Our target is a DUF2255 family protein from Bacteroidota: MNPMKQQQFPADFIEYLRSYTLVGVKGGTARETFLNIWMVEVAGRVFARSWAKSNKSWFTAFLEEGAGQLQYGQRVLNVRGVQTHDAELNLLIDDAYKAKYTQEHNLPYVAGITQPEYHYYTMEFIFDGLPA

Our binder starts as this nanobody: DVQLQASGGGSVQAGGSLRLSCVASQNISILNIMGWYRQVPGSQRERVALILNENTIYAGSVEGRFTISRDNAKNSIYLQMNNLKPEDSAVYYCRAISRYGYWGQGTQVTVSS

Computed backbone of the complex, before any changes:
């Protein structure tokens, strides 16, 4: 499969990301509920970072399973998850967090999640179709 | 795979201009993030200019002198470098920042006093 032919995220999802602070995430097929997390986009690509450094998180579920789902409002998307390793992309993602989460009560968490140690815990989500 | 070919480097006197070109092996309209980096011996590669879809970002040291542009019909990005200074001397690299990360071969720019 040519990776340059992958489907883009639905436009209403990208619009949702620009308007709402939280998106539900579920890694793999074993979990029943979505965990609400921060999520950002850079030039139409979608990313999130895990606060939890444990071996049992949405992040590790995507590393182990490769696939999962995102939830926004009443809608669900199938996605694949790929860990982000590119240092320059991680700096652009830092900027996206700082630009999106600007309310005073968010600032300590933005300062935390944009520390270099969290670059390791960065996942890119890739649209993989609508649920059946 | 995206293959990238950079060209247009050379030697110029300070105050001169050069235009770098980078041709991609596939349709660049779907490469969301592309740009130019440069490196002098003994330093890390530094960002010079990026295109993020319709937006551009420049290093402060080149803003107002360099212009990045994209021509989807020619599968190319360009770096127009005006009012060149000796400190702009470096090997310049083009890059596509996709999931797979692609670098072009470097092209040498040398600016003499």
């Amino acid at each position: 499969m040519n990776p340059m032919k992958q489907q883009q995220f639905p436009a209403d999802f990208i619009e949702y990301l620009r308007s709402y602070t939280l998106v539900g995430v579920k890694g793999g097929t074993a979990r029943e509920t979505f965990l609400n997390i921060w999520m950002v986009e850079v030039a139409g690509r979608v990313f999130a970072r895990s606060w939890a450094k444990s071996n049992k998180s949405w992040f590790t579920a995507f590393l182990e399973e490769g696939a999962g789902q995102l939830q926004y409002g009443q809608r669900v998307l199938n996605v694949r998850g790929v860990q982000t390793h590119d240092a320059e992309l991680n700096l652009l993602i830092d900027d996206a967090y700082k630009a999106k989460y600007t309310q005073e009560h968010n600032l300590p968490y933005v300062a935390g999640i944009t520390q270099p140690e969290y670059h390791y815990y960065t996942m890119e989500f890739i649209f993989d179709g609508l649920p059946a | 795979d995206v293959q990238l070919q950079a060209s247009g480097g050379g030697s110029v006197q300070a105050g001169g201009s050069l235009r770098l070109s980078c041709v991609a092996s596939q349709n660049i309209s779907i490469l969301n993030i592309m740009g130019w980096y440069r490196q002098v011996p003994g330093s890390q590669r530094e960002r010079v200019a990026l295109i993020l879809n319709e937006n551009t970002i420049y290093a402060g040291s080149v803003e107002g002198r360099f212009t990045i542009s994209r021509d989807n019909a020619k599968n190319s990005i360009y770096l127009q470098m005006n009012n060149l200074k000796p400190e702009d001397s470096a090997v310049y690299y083009c890059r596509a920042i996709s999931r797979y990360g692609y670098w072009g071969q470097g092209t040498q720019v040398t600016v003499s006093s």

Both chains are numbered sequentially, with no antibody scheme. Every structure and outcome here is computed rather than measured.

Let's look at the site. A target helix offers Leu92 to the nanobody's Ile33, Leu50 and Leu52, and Glu88 to its framework residues Tyr37 and Arg47. The binder's Asn32 and Asn53 hydrogen-bond to a target loop at Ala43. From the binder's CDR3 loop, Arg95 forms a salt bridge with target Asp86, while Ile97 and Arg99 reach the target's strands.

Each trial makes its swaps in the best nanobody so far, which we'll call the incumbent.

## Trial 1

We begin with L50A and I57F, which are predicted to diminish binding. In the incumbent, Leu50 rests against target Leu92, and Ile57 just grazes it. The variant cannot be placed confidently, so we can only infer that alanine gives up hydrophobic contact that phenylalanine doesn't replace.

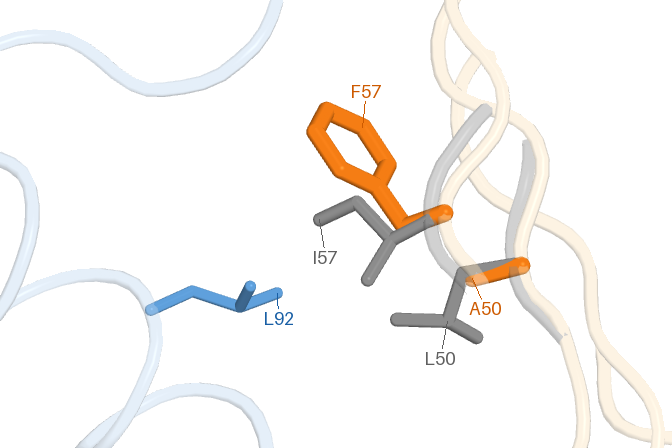
L50A and I57F overlaid on the incumbent's pose by target Leu92, with old side chains gray, new ones orange and target residues blue. Each close-up shows one of several predicted models, with close polar atoms joined by dashes; a bond that most other predictions lack is treated as absent in the text.

## Trial 2

Next come S98D and R99Y, and predicted binding is weaker. Ser98 brushes target Arg45, while Arg99 leans on target Ile126 despite the nearby positive charge of target Arg80. You might expect a less positive loop to help, but no reliable pose emerges to explain why it doesn't.

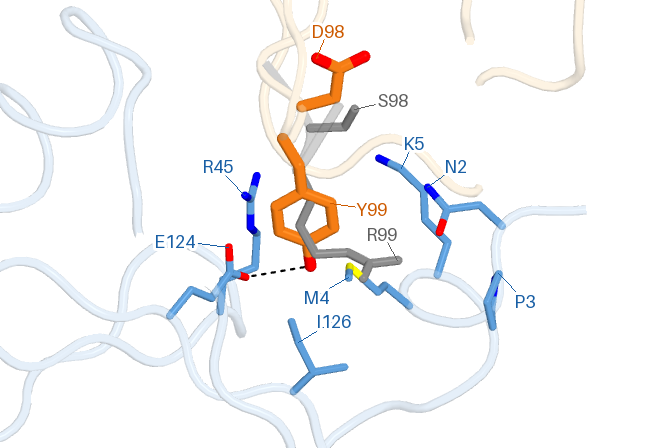
S98D and R99Y beside target Arg45, Glu124 and Ile126.

## Trial 3

The trio L31V, N53D and Y100L underperforms in silico. Of the original residues, only Asn53 has a steady partner, target Ala43. Aspartate cannot donate a hydrogen bond to that backbone as asparagine can, which is a plausible cost, although the new pose is uncertain.

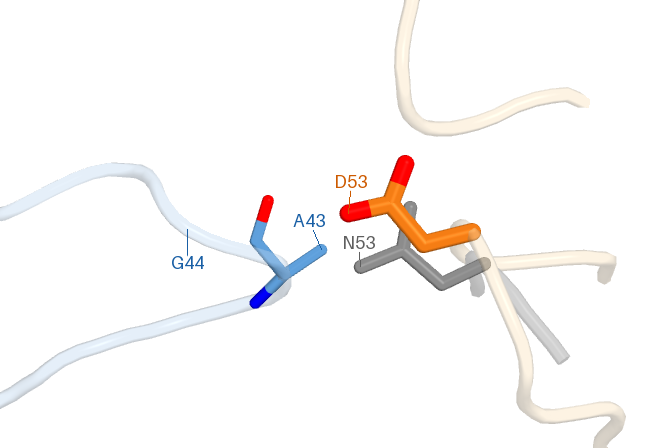
N53D next to target Ala43 and Gly44.

## Trial 4

Combining I30V, L31V, L52A and Y100W gives a predicted loss. Leu52 lies against target Leu92, while the other three have no lasting contacts. Alanine may be too short here, but we have four swaps and no trustworthy structure.

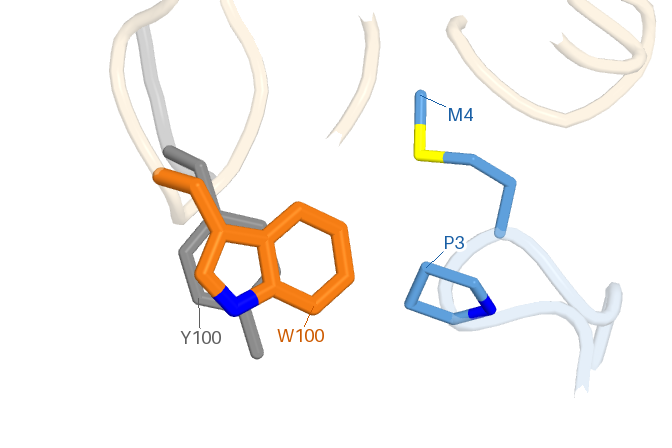
Y100W with target Pro3 and Met4.

## Trial 5

With I30L and Y100W, predicted binding is about the same, so the starting design stays. Position 30 remains unengaged. Trp100 finds target Met1, while Leu52 slips off target Leu92, perhaps an even trade. This suggests that tryptophan alone doesn't account for the previous loss.

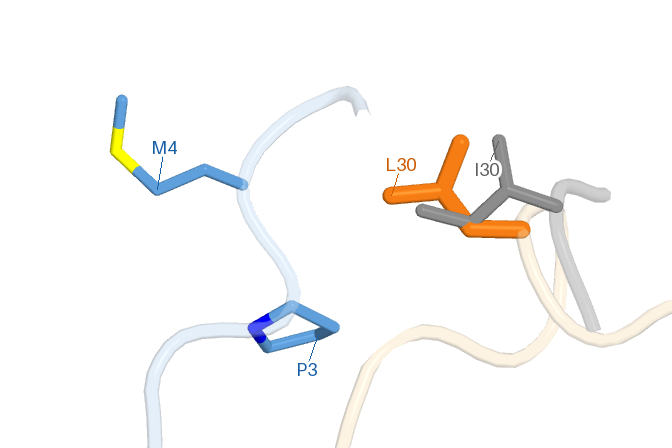
I30L with target Pro3 and Met4.

## Trial 6

The set L50K, N53G and I97N is computed to be unfavorable, with no dependable pose. Lysine puts a charge where Leu50 meets hydrophobic target Leu92, and glycine removes the side chain bonded to target Ala43. Either could hurt. Ile97 bonds to target Arg45 through its backbone, which asparagine could in principle still do.

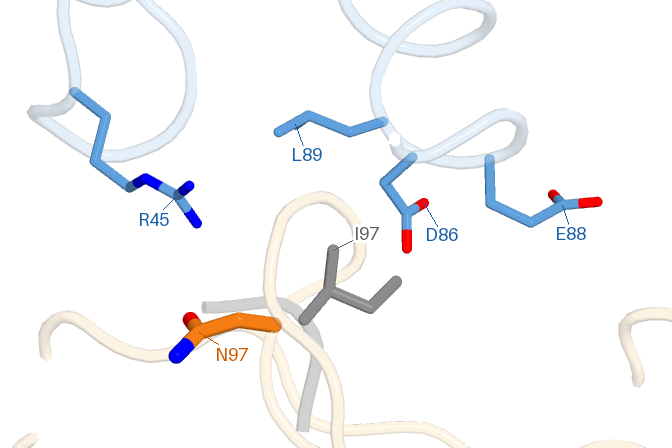
I97N overlaid on the incumbent's pose, near target Arg45, Glu88 and Leu89.

## Trial 7

Now take R95N, S98W and Y100L, which are predicted to diminish binding. Ser98 and Tyr100 offer little contact, whereas Arg95 pairs with target Asp86. Neutral asparagine cannot keep that salt bridge, making it the natural suspect, though the variant's placement is unresolved.

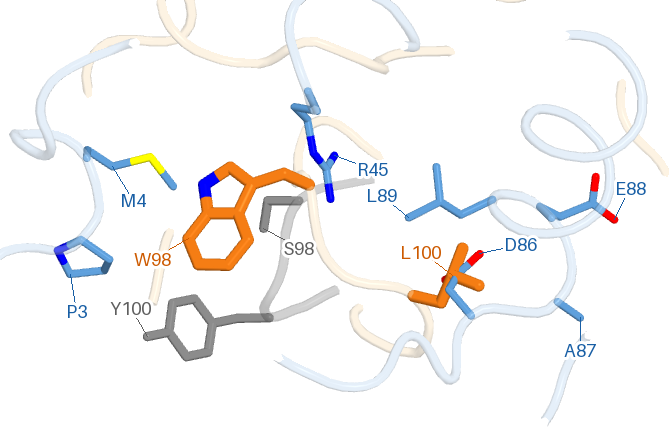
S98W and Y100L on the incumbent's pose, with target Met4, Arg45 and Asp86.

## Trial 8

Together, L50R, N53D, R99Y and Y100F underperform in silico. The first three alter the partners of target Leu92, Ala43 and Ile126, respectively, and no convincing pose results. Again a charge faces the target's leucine, but two other swaps repeat from earlier losses, so we can't assign blame.

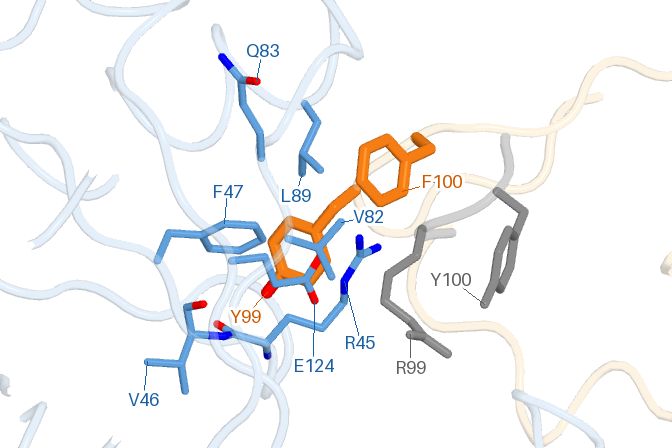
R99Y and Y100F on the incumbent's pose, with target Arg45, Val82 and Glu124.

## Trial 9

The trio L31W, N53L and S98W is predicted to boost binding, and becomes the incumbent. Leu53 gives up the hydrogen bond but still sits against target Ala43, now joined by the binder's Ile33. Trp98 reaches target Gln6, Trp31 finds no steady partner, and Leu52 loosens from target Leu92.

Added packing may outweigh the lost contacts. Notice that S98W also appears in trial 7, which points toward its companions as the trouble there.

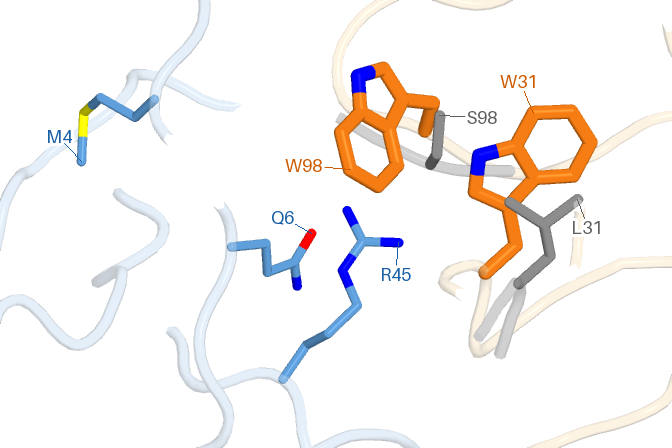
S98W and L31W with target Met4, Gln6 and Arg45.

## Trial 10

With R95D and W98F, predicted binding is far weaker. Aspartate replaces the salt bridge to target Asp86 with a like charge, and phenylalanine shrinks the ring resting on target Gln6. Repulsion seems the likelier cause, though we lack a reliable pose.

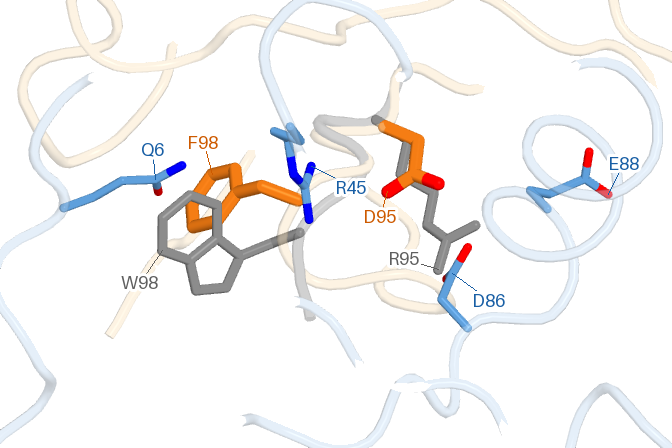
R95D and W98F on the incumbent's pose, with target Gln6, Asp86 and Glu88.

## Trial 11

The swaps I30N, L53G and I97L bring a predicted gain and are carried forward. Leu97 keeps the backbone hydrogen bond to target Arg45 and extends its contact from target Leu89 to Glu88 and Leu92, so leucine's shape may fit the helix better. Asn30 hydrogen-bonds to the backbone of target Met4, while Gly53 nearly lets go of target Ala43.

Elsewhere, the binder gains contacts with target Val42, Arg45 and His85, but its Ile33 leaves target Leu92 and its Arg47 leaves target Glu88. No single swap can claim the gain.

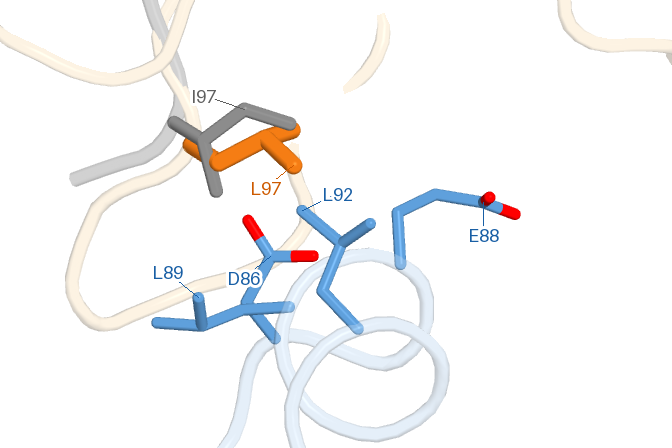
I97L among target Asp86, Glu88, Leu89 and Leu92.

## Trial 12

What about W31V, L52I, R95K and R99V? They are computed to be unfavorable. Lys95 bridges to both target Asp86 and Glu88, and Ile52 changes little. However, Val99 lacks Arg99's backbone hydrogen bonds to target His85 and Asp86, and Val31 only skims target Met4, where Trp31 has settled. Those losses may outweigh the extra salt bridge.

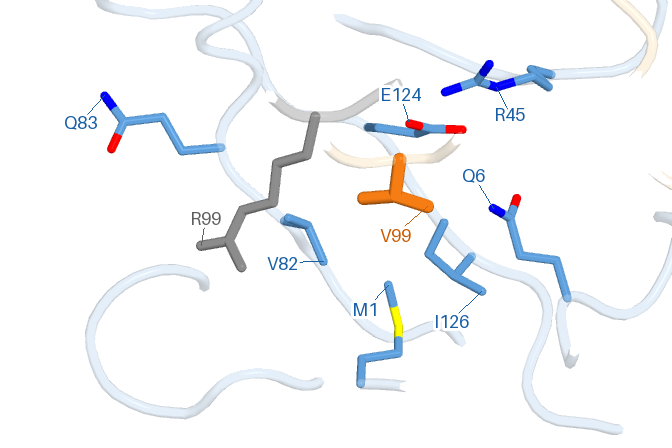
R99V with target Arg45, Val82, Glu124 and Ile126.

## Trial 13

A variant with W31I, L52V, W98A and Y100P outperforms the incumbent in silico and replaces it. The pose shifts. Positions 31 and 98 release the target's N-terminus, position 100 leaves target His85, and position 52 stays marginal.

In exchange, Ile33 regains target Leu92, Arg47 regains target Glu88, and Arg99 now pairs with target Glu124, although close to positive target Arg45. Perhaps shedding bulky rings lets the binder seat better.

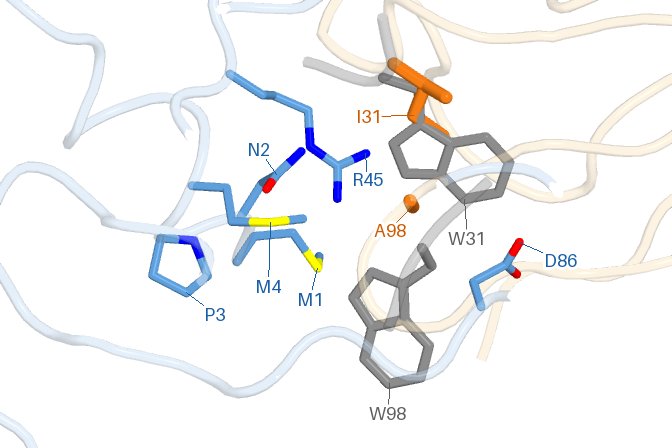
W98A and W31I with target Asn2, Pro3, Met4 and Arg45.

## Trial 14

Next, N30R, L97M and R99F produce a large predicted loss, with no credible pose. Asn30 now only grazes target Gln8, and Leu97 bonds through its backbone to target Arg45. Phenylalanine cannot reproduce Arg99's salt bridge to target Glu124, which may be the main cost.

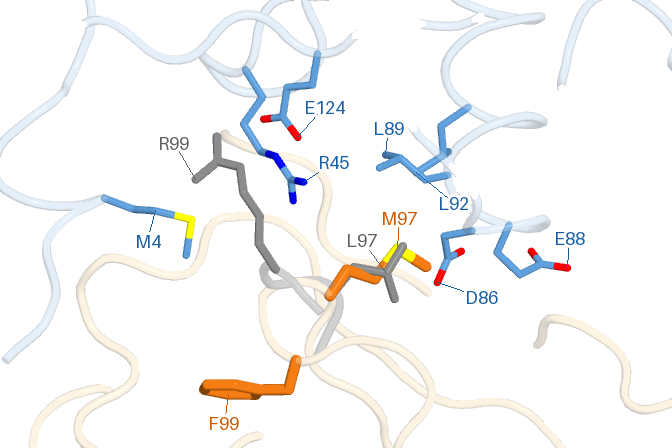
R99F and L97M on the incumbent's pose, with target Arg45, Leu89 and Glu124.

## Trial 15

The pair N30S and R99Y is predicted to diminish binding sharply. Neither new residue holds a steady contact. Asn30 has little to lose, but Arg99 lies across target Arg45, Glu124 and Ile126. Its long chain and charged tip appear to suit that mixed surface better than a ring does.

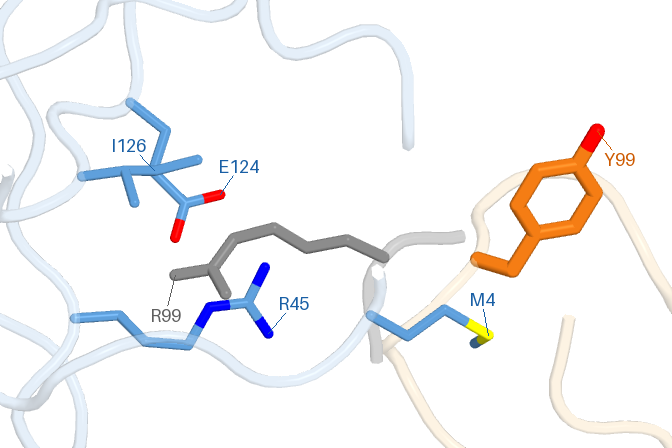
R99Y with target Arg45, Glu124 and Ile126.

## Trial 16

With N32E and R95K, predicted binding is far stronger, and we have a new incumbent. Glu32 loses asparagine's hydrogen bond to target Ala43. Lys95 bridges target Asp86 and Glu88, where arginine pairs only with the first. The binder's Arg47 switches from target Glu88 to target Asp95, and its Trp103 settles against that glutamate.

Fuller pairing of these acids is an appealing explanation. But lysine makes the same bridges in the unfavorable trial 12, so its surroundings, or N32E, probably matter too.

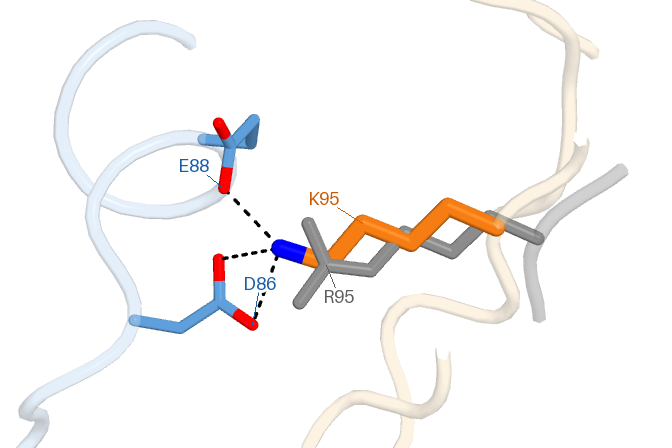
R95K beside target Asp86 and Glu88.

## Trial 17

Together, K95L and R99V are computed to be strongly unfavorable. The incumbent's Lys95 and Arg99 pair with target Asp86, Glu88 and Glu124. Hydrophobic replacements can make none of those salt bridges, which likely explains why no clear pose emerges.

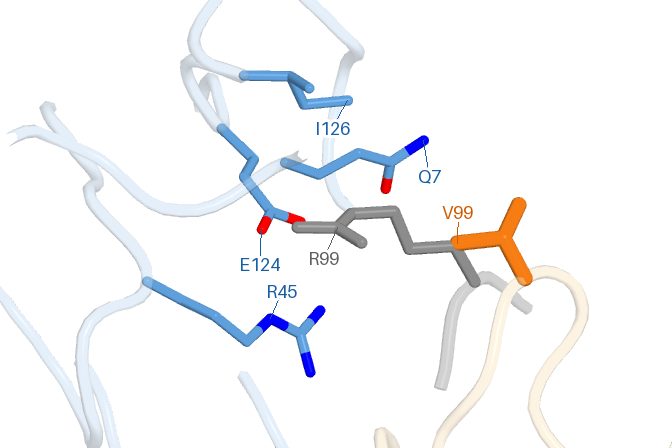
R99V on the incumbent's pose, with target Arg45, Glu124 and Ile126.

## Trial 18

The pair I33L and R99L underperforms badly in silico and cannot be placed reliably. Leucine at 33 reshapes a side chain resting on target Leu92. At 99 it might still cover target Ile126, but it has no charge for target Glu124, a plausible reason for the loss.

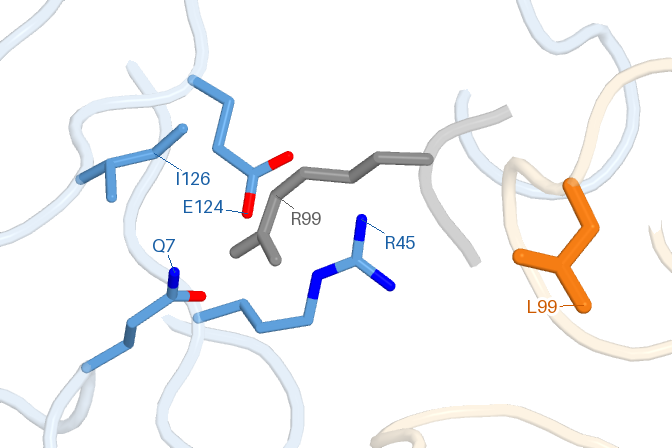
R99L on the incumbent's pose, with target Arg45, Glu124 and Ile126.

## What this target wants

Our best design comes from trial 16, with predicted binding far stronger than at the start and a confidently modelled interface. It carries I30N, L31I, N32E, L52V, N53G, R95K, I97L, S98A and Y100P.

Here is its sequence: DVQLQASGGGSVQAGGSLRLSCVASQNISNIEIMGWYRQVPGSQRERVALIVGENTIYAGSVEGRFTISRDNAKNSIYLQMNNLKPEDSAVYYCKALARPGYWGQGTQVTVSS

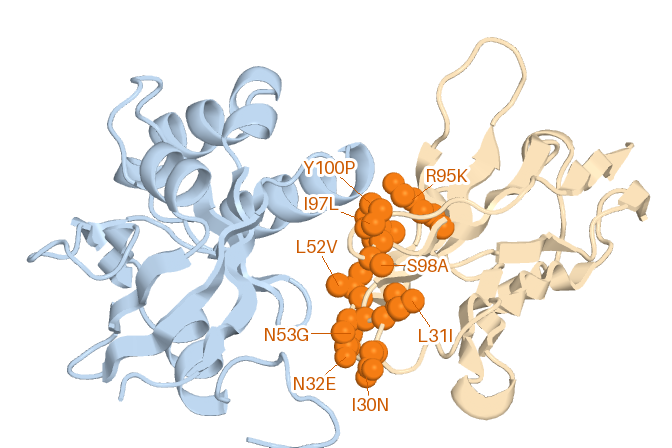
The final complex, with the target pale blue, the binder pale orange and side chains changed from the start as orange spheres.

So what should you take away? The predictions favor positive side chains facing the target's acids: Lys95 for target Asp86 and Glu88, Arg47 for target Asp95, and Arg99 for target Glu124. They also favor hydrophobic cover along the helix, with Ile33 and Leu50 on target Leu92, aromatic Tyr37 and Trp103 on target Glu88, and Leu97 on target Leu89 while its backbone bonds to target Arg45. Contacts with the target's N-terminus appear dispensable, as do the hydrogen bonds to its Ala43.

The predictions argue against replacing the binder's Arg99, removing its positive charge at 95, or making position 50 small or charged. Every such variant underperforms in silico, though always alongside other swaps, so treat these as recurring patterns rather than isolated effects.